Student: The target is the DUF5655 domain-containing protein from Pedobacter quisquiliarum: MTNMVFNDPQLAEFLSRKSAHSKLLLAHLVSAFDEIGEVHVHATKTMVGFRRRRNFAYIIQFGKGFIDFLLPFKEPFEDNLCFRKISQLPGEQTYNHHIRIMAAEDINEEVRFYMQKAYGLAD

The starting binder is: DSDDEAEREFILYLIVESLEDQLEEYLEDDRDYDEDDARETAESFMSEYRQVIYEIVKKKSKDGGEPFSDDDYVALLAALAELVEARAQ

A model of the two together, with the target as the first chain:
Amino acid sequence: MTNMVFNDPQLAEFLSRKSAHSKLLLAHLVSAFDEIGEVHVHATKTMVGFRRRRNFAYIIQFGKGFIDFLLPFKEPFEDNLCFRKISQLPGEQTYNHHIRIMAAEDINEEVRFYMQKAYGLAD
Amino acid sequence: DSDDEAEREFILYLIVESLEDQLEEYLEDDRDYDEDDARETAESFMSEYRQVIYEIVKKKSKDGGEPFSDDDYVALLAALAELVEARAQ
Repeated sequence: MTNMVFNDPQLAEFLSRKSAHSKLLLAHLVSAFDEIGEVHVHATKTMVGFRRRRNFAYIIQFGKGFIDFLLPFKEPFEDNLCFRKISQLPGEQTYNHHIRIMAAEDINEEVRFYMQKAYGLAD
Repeated sequence: DSDDEAEREFILYLIVESLEDQLEEYLEDDRDYDEDDARETAESFMSEYRQVIYEIVKKKSKDGGEPFSDDDYVALLAALAELVEARAQ
């Protein structure tokens, strides 16, 4: 679990410029995914991705006191408080569900449910 | 290669997704919009201009996959906010 983060020098370089708080939030999110199953955590040029055989979740913004993380699904799960917004990819049936994490407790039961759903769909 | 290109394309769309969120915060923090106004304005603007903005971001990401720098992001965000306000006038 922690090996995936520590063994990726590209990820370490990416994170070297992020705030201590947002990196702590990443660790909480990784820990929550570890409770679900094995996940490979890696950096792209601008964001962090979570992958099984393919990417199924992304952190698209590291702020001073938050991270913005999203889950792509093929349908919108509207009327859920955990999503600050849901957007559709142009020309596709993919809906990006945005979650802002400001503290560990924001990774609550509802967020974990959708994390598990995204993880299961990436099998 | 085609898998790399598809993932790169998806990443560019995700950058555009984050711009909507950041435009909302910029309008709220720098232009004194209230929370609901900032959100509605950013959503409306991005809904209309998302494809155009995507093409601009794609062009600015430069050949060879150079990182989209923080300075580029801030400059783009400021330009978008100016356009939003010019339309609202």

Tutor: Nothing here has been assayed, so every structure and every effect on binding is a model's prediction.

Student: What happens if the binder's serine 18 goes to glycine and glutamine 22 to glutamate?

Tutor: The pair is predicted to impair binding. Both lie in helix 1, but neither this variant nor the starting design docks convincingly, so contacts offer no explanation. We keep the start.

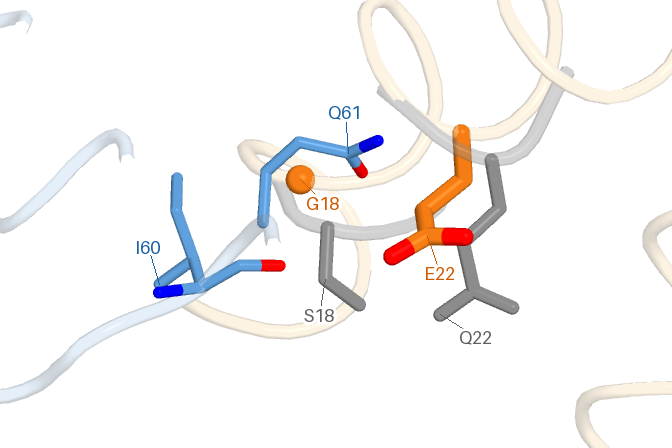
Serine 18 to glycine and glutamine 22 to glutamate near target Ile60 and Gln61, with the old binder overlaid on the new pose, old side chains gray, new ones orange and target residues blue. Dashes in these pictures mark polar contacts in a single prediction; some don't hold up in repeat predictions, and the text doesn't count them.

Student: And glutamate 20 to glycine, in the same helix?

Tutor: Predicted binding is about the same, and the substitution is dropped. With the binder's placement still uncertain, this says little about what the position needs.

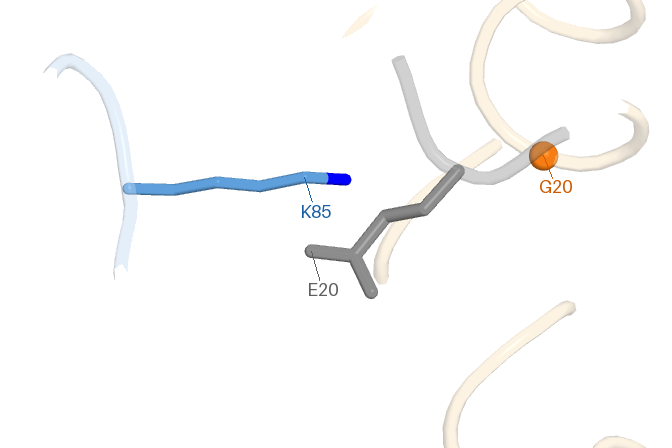
Glutamate 20 to glycine, with target Lys85.

Student: What about arginine 39 to phenylalanine, in helix 2?

Tutor: This is predicted to improve binding, and it becomes the best design so far. The binder now takes a definite pose, with Phe39 against the target's Arg84 and Lys85. Arginine would probably be repelled there, whereas an aromatic ring can rest on their long side chains.

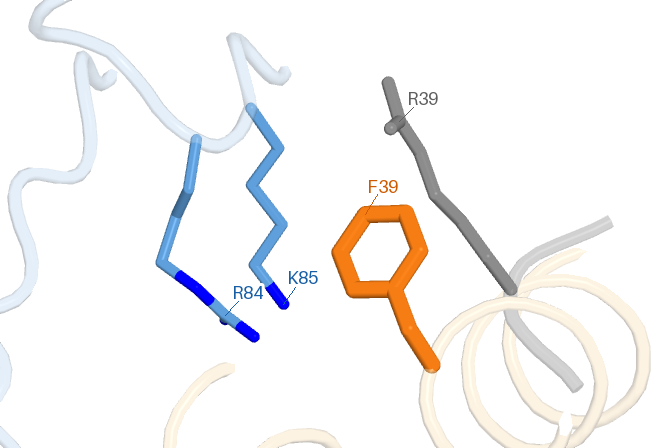
Arginine 39 to phenylalanine, with target Arg84 and Lys85.

Student: Suppose isoleucine 11 goes to histidine and glutamate 20 to aspartate.

Tutor: That step is predicted to impair binding severely, so we discard it. In helix 1, Ile11 packs against the target's Tyr58 and Glu20 forms a salt bridge with its Lys85, but the variant has no reliable pose. Aspartate keeps the charge with less reach, and histidine is more polar than isoleucine. Either could matter.

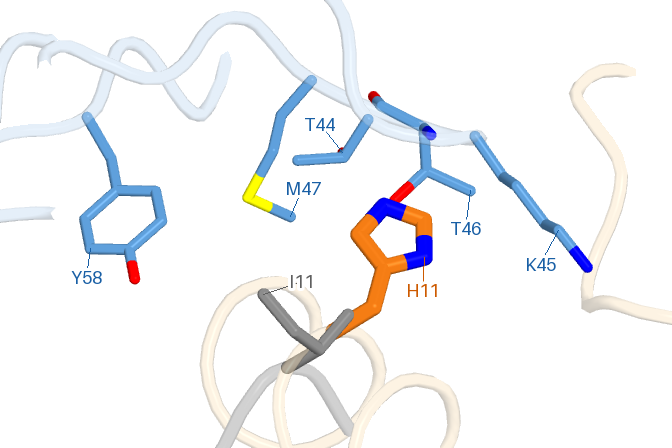
Isoleucine 11 to histidine, overlaid on the earlier pose, near target Thr44, Met47 and Tyr58.

Student: And isoleucine 11 to histidine with arginine 50 to tryptophan?

Tutor: Together they are predicted to improve binding, and both carry forward. In helix 2, Arg50 has no lasting contact, while Trp50 lies against the target's Pro90, a good partner for an aromatic ring. His11 gives up Tyr58 and only grazes the target's Thr44 and Met47, and the binder's Asp70 loses its salt bridge to target Arg17. The credit can't be divided, but histidine is tolerable here, which casts suspicion on Asp20 in the previous step.

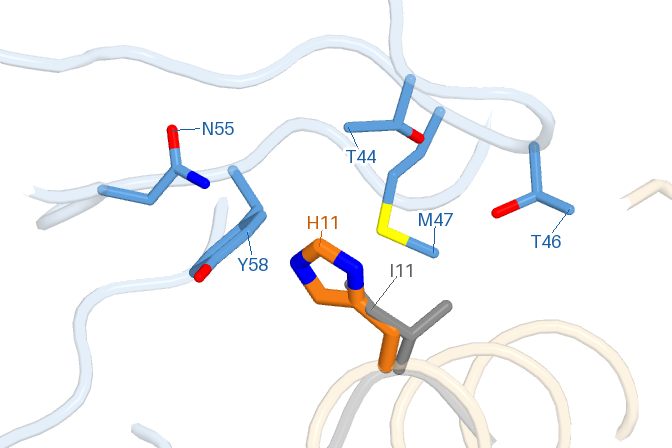
Isoleucine 11 to histidine, near target Thr44, Met47 and Tyr58.

Student: What does proline 67 to glutamate do, in the loop after helix 2?

Tutor: It leaves predicted binding essentially unchanged and isn't kept. Pro67 brushes the target's Thr46, whereas Glu67 packs against its Lys45, and the bridge from binder Asp70 to Arg17 returns. New contacts don't always bring a net gain.

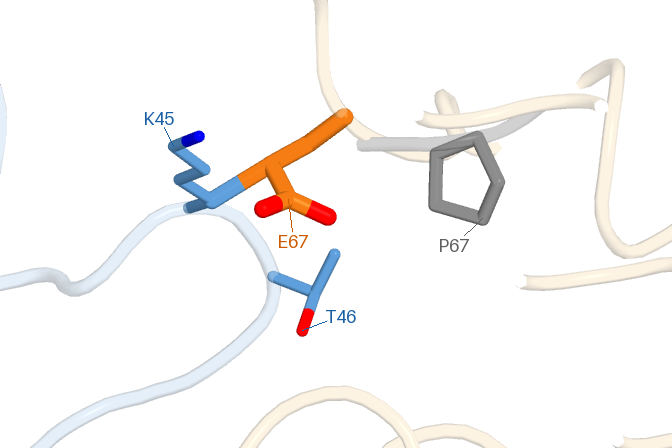
Proline 67 to glutamate, with the old binder overlaid on the new pose, near target Lys45 and Thr46.

Student: How about tyrosine 13 to glycine, in helix 1?

Tutor: That is predicted to impair binding, so tyrosine stays. Its ring covers the target's Leu89 and Pro90, while glycine makes only faint contact with Leu89. Binder Asp70 regains Arg17, but that apparently can't make up for lost hydrophobic packing and perhaps a floppier helix.

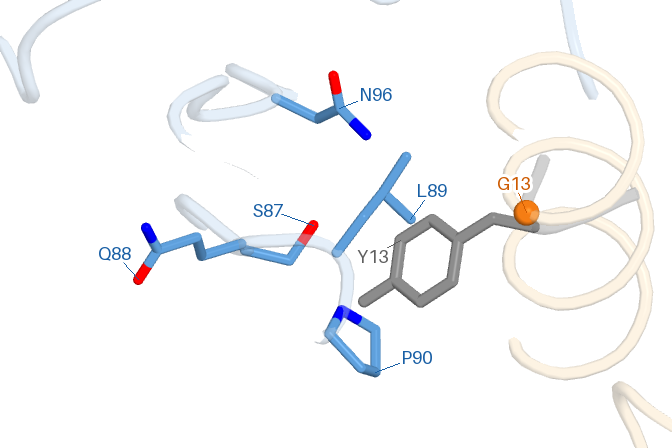
Tyrosine 13 to glycine, near target Leu89 and Pro90.

Student: What if glutamate 20 goes to aspartate and glutamate 24 to threonine?

Tutor: The step is predicted to impair binding sharply and is set aside. These glutamates sit a turn apart in helix 1, with Glu20 bridging to the target's Lys85 and Glu24 to its Arg84 and Arg100. Shortening one and neutralizing the other leaves no dependable pose. That basic patch seems to favor long acidic side chains, though neither substitution is tested alone.

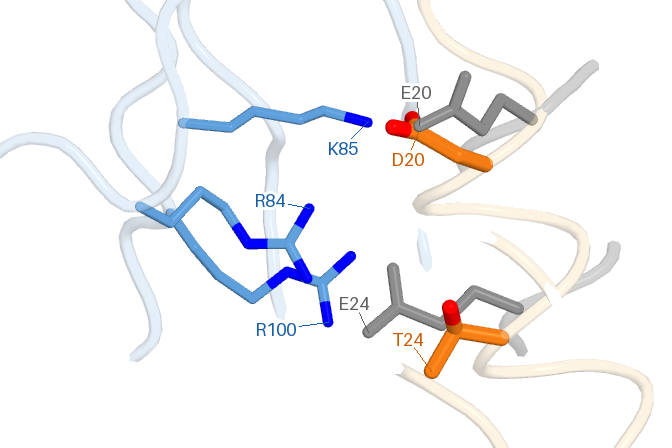
Glutamate 20 to aspartate and glutamate 24 to threonine, overlaid on the earlier pose, with target Arg84, Lys85 and Arg100.

Student: And glutamate 7 to leucine with glutamate 17 to threonine, also in helix 1?

Tutor: These are predicted to impair binding greatly, so both glutamates remain. Glu7 hydrogen-bonds to the target's Asn55. Glu17 bonds to its Ser87, Asn96 and His98, and also packs on that histidine. The variant no longer docks clearly. Leucine's side chain can't hydrogen-bond and threonine is probably too short for that network, so both may contribute.

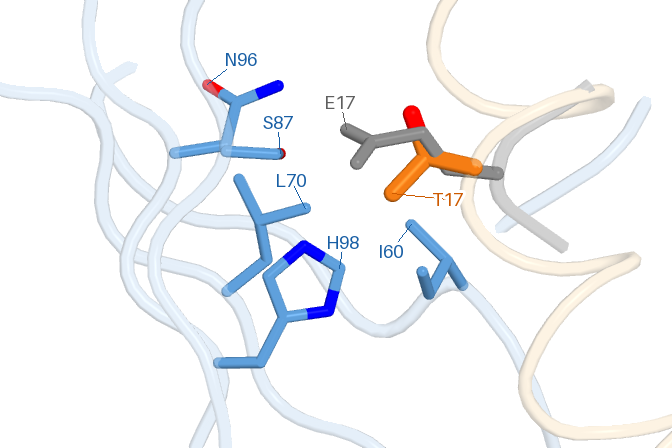
Glutamate 17 to threonine, overlaid on the earlier pose, near target Ser87, Asn96 and His98.

Student: What about phenylalanine 39 to aspartate and aspartate 70 to tyrosine?

Tutor: This pair is predicted to impair binding heavily and is rejected. Phe39 rests on the target's Arg84 and Lys85, and Asp70, in helix 3, only skims its Arg17. After the substitutions, the pose is uncertain. An acid might seem suited to those basic neighbors, but this result and the earlier gain from phenylalanine suggest that position 39 needs packing. Tyr70 may share the blame.

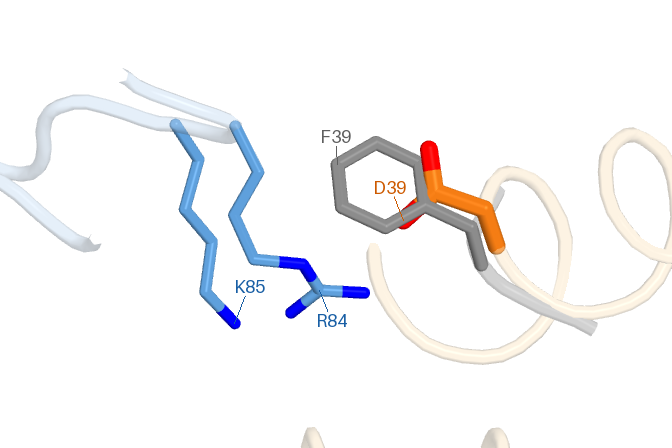
Phenylalanine 39 to aspartate, overlaid on the earlier pose, with target Arg84 and Lys85.

Student: Suppose aspartate 21 goes to methionine and glutamate 24 to glutamine.

Tutor: They are predicted to impair binding, and neither is kept. In helix 1, Asp21 packs on the target's Gln61 and bridges to its Arg84 and Lys85, but sits near its like-charged Asp68. Met21 retains only the packing. Gln24 trades the bridges to Arg84 and Arg100 for a hydrogen bond to Arg84. Losing both charges beside the basic patch probably outweighs any relief from repulsion.

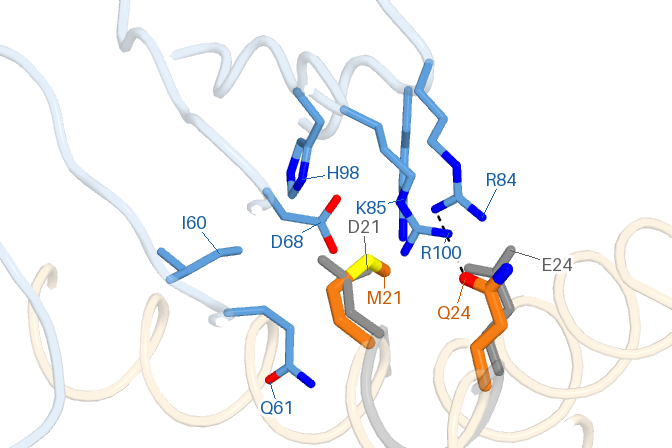
Aspartate 21 to methionine and glutamate 24 to glutamine, near target Gln61, Asp68, Arg84, Lys85 and Arg100.

Student: And serine 18 to glycine with aspartate 21 to serine?

Tutor: This step is predicted to improve binding, giving a new best design so far. Ser21 gives up the salt bridges but still packs on the target's Gln61, and it hydrogen-bonds to Asp68 where aspartate met a like charge. Gly18 loses serine's packing and its bond to the backbone of target Ile60, keeping just a light touch. Elsewhere, binder Glu25 settles against target Gly63, and the bridge from Asp70 to Arg17 returns. Turning repulsion into a hydrogen bond is a plausible cause, though glycine's share is unknown.

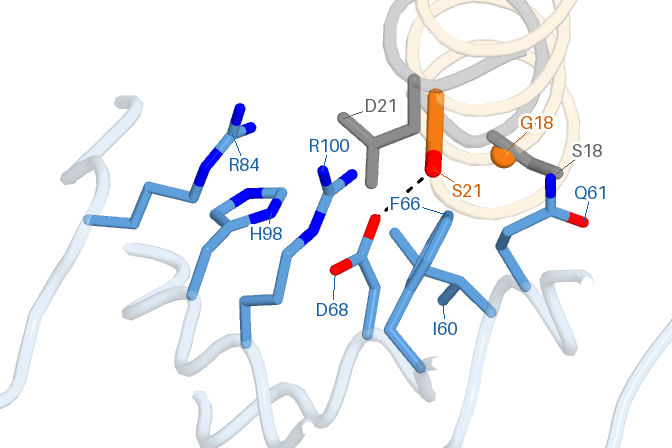
Serine 18 to glycine and aspartate 21 to serine, near target Ile60, Gln61 and Asp68.

Student: What does serine 61 to alanine do, in the binder's helix 2?

Tutor: It makes no real difference to predicted binding, and serine stays. Neither residue keeps a contact with the target, which fits the outcome.

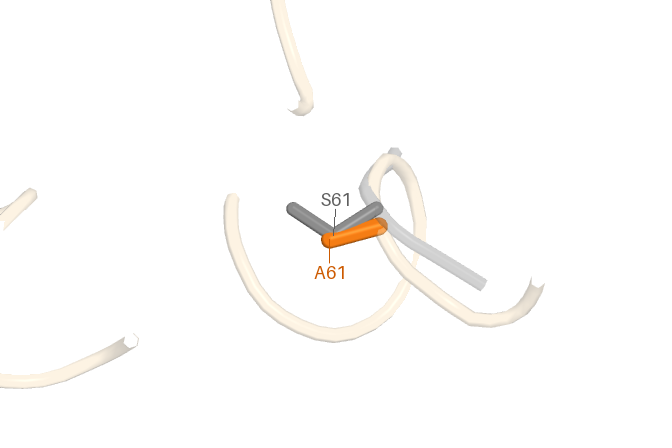
Serine 61 to alanine, with no target residue close enough to draw.

Student: How about serine 21 to glycine and glycine 65 to alanine?

Tutor: That is predicted to impair binding substantially, so we drop it. Gly21 loses the bond to the target's Asp68 and the packing on its Gln61. It and binder Gln22 make backbone hydrogen bonds to Gln61 instead, while binder Glu25 slips off Gly63. Loop position 65 just brushes target Lys45 either way. The serine hydroxyl looks valuable, but alanine could also strain the loop.

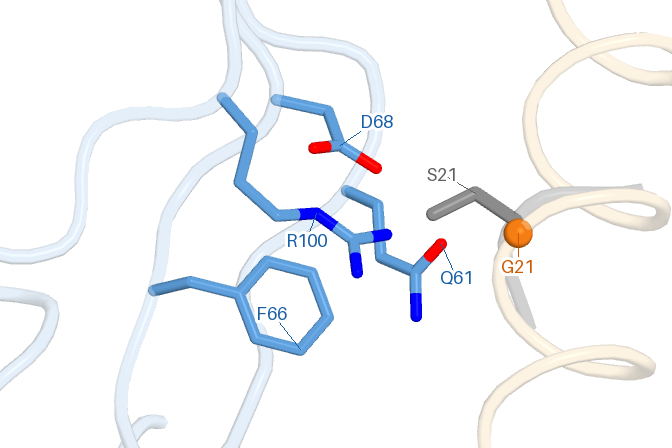
Serine 21 to glycine, near target Gln61 and Asp68.

Student: What if histidine 11 goes to arginine and glutamate 25 to lysine?

Tutor: Those substitutions are predicted to impair binding drastically and aren't adopted. In helix 1, His11 by now packs on the target's Thr44 and Met47. Glu25 hydrogen-bonds to its Gln61 and the backbone of Lys64, and lies against Gly63 and Phe66. The variant has no trustworthy pose. Lysine can't accept hydrogen bonds as glutamate does, and extra positive charge probably suits this basic surface poorly.

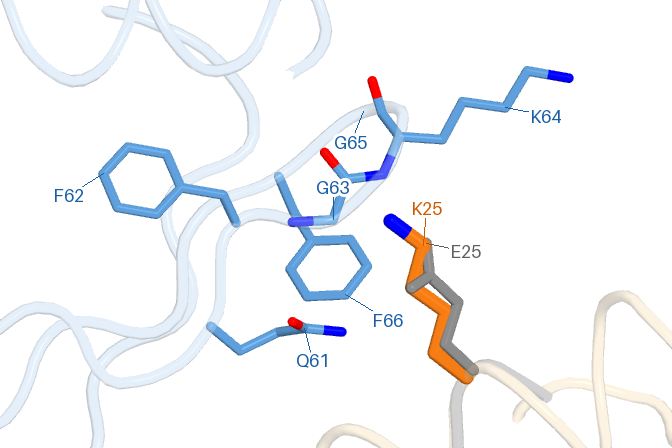
Glutamate 25 to lysine, overlaid on the earlier pose, near target Gln61, Gly63, Lys64 and Phe66.

Student: And glutamate 9 to isoleucine, in helix 1?

Tutor: It is predicted to impair binding by a wide margin, so glutamate stays. Neither residue has a persistent target contact, so the contacts don't explain the loss.

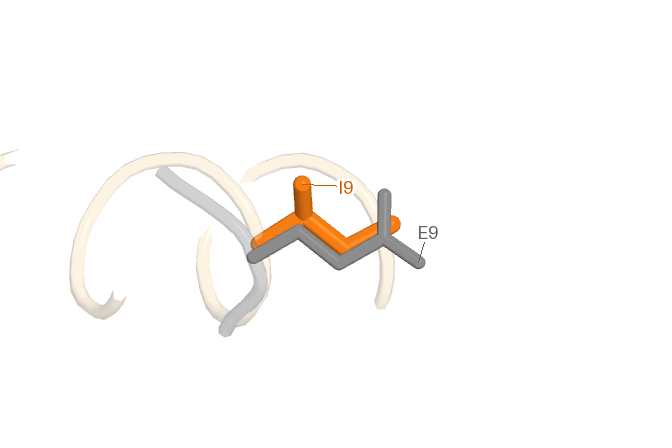
Glutamate 9 to isoleucine, with no target residue close enough to draw.

Student: Which design is best overall?

Tutor: The one with Phe39, His11, Trp50, Gly18 and Ser21, which docks confidently and is predicted to bind far better than the start: DSDDEAEREFHLYLIVEGLESQLEEYLEDDRDYDEDDAFETAESFMSEYWQVIYEIVKKKSKDGGEPFSDDDYVALLAALAELVEARAQ

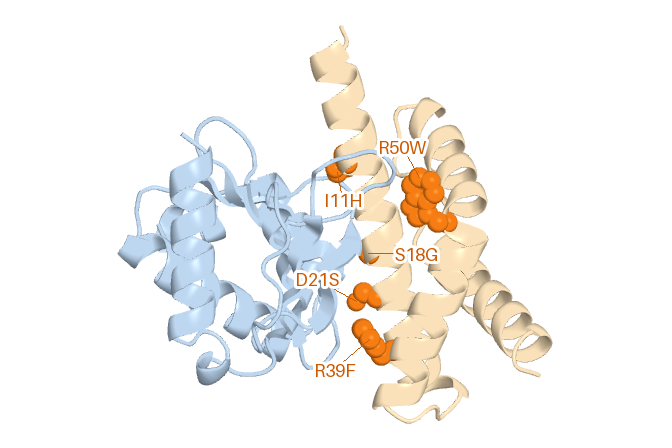
The final complex, with the target pale blue, the binder pale orange and the side chains that differ from the start as orange spheres.

Student: So what does this target want from a binder?

Tutor: The predictions favor a helix that combines hydrophobic packing with long acidic side chains. Binder Phe10 and Leu14 cover the target's Tyr58 and nearby nonpolar residues, though neither is varied here, and His11 rests on Thr44 and Met47. Aromatic rings suit positions 13 and 50, against target Leu89 and Pro90, and position 39, against Arg84.

Glutamate is favored at binder positions 20 and 24 for the target's Lys85, Arg84 and Arg100, at 17 for Ser87, Asn96 and His98, and at 25 for Gln61 and the Lys64 backbone. Position 21 appears to want a small, neutral hydrogen-bond donor facing target Asp68.

Since much of the evidence comes from paired substitutions, the cautions are tentative: avoid shortening, neutralizing or reversing those glutamates, removing the ring at 13 or 39, or placing an acid against Asp68. The predictions also favor keeping the binder's Glu9, even though it has no steady hold on the target.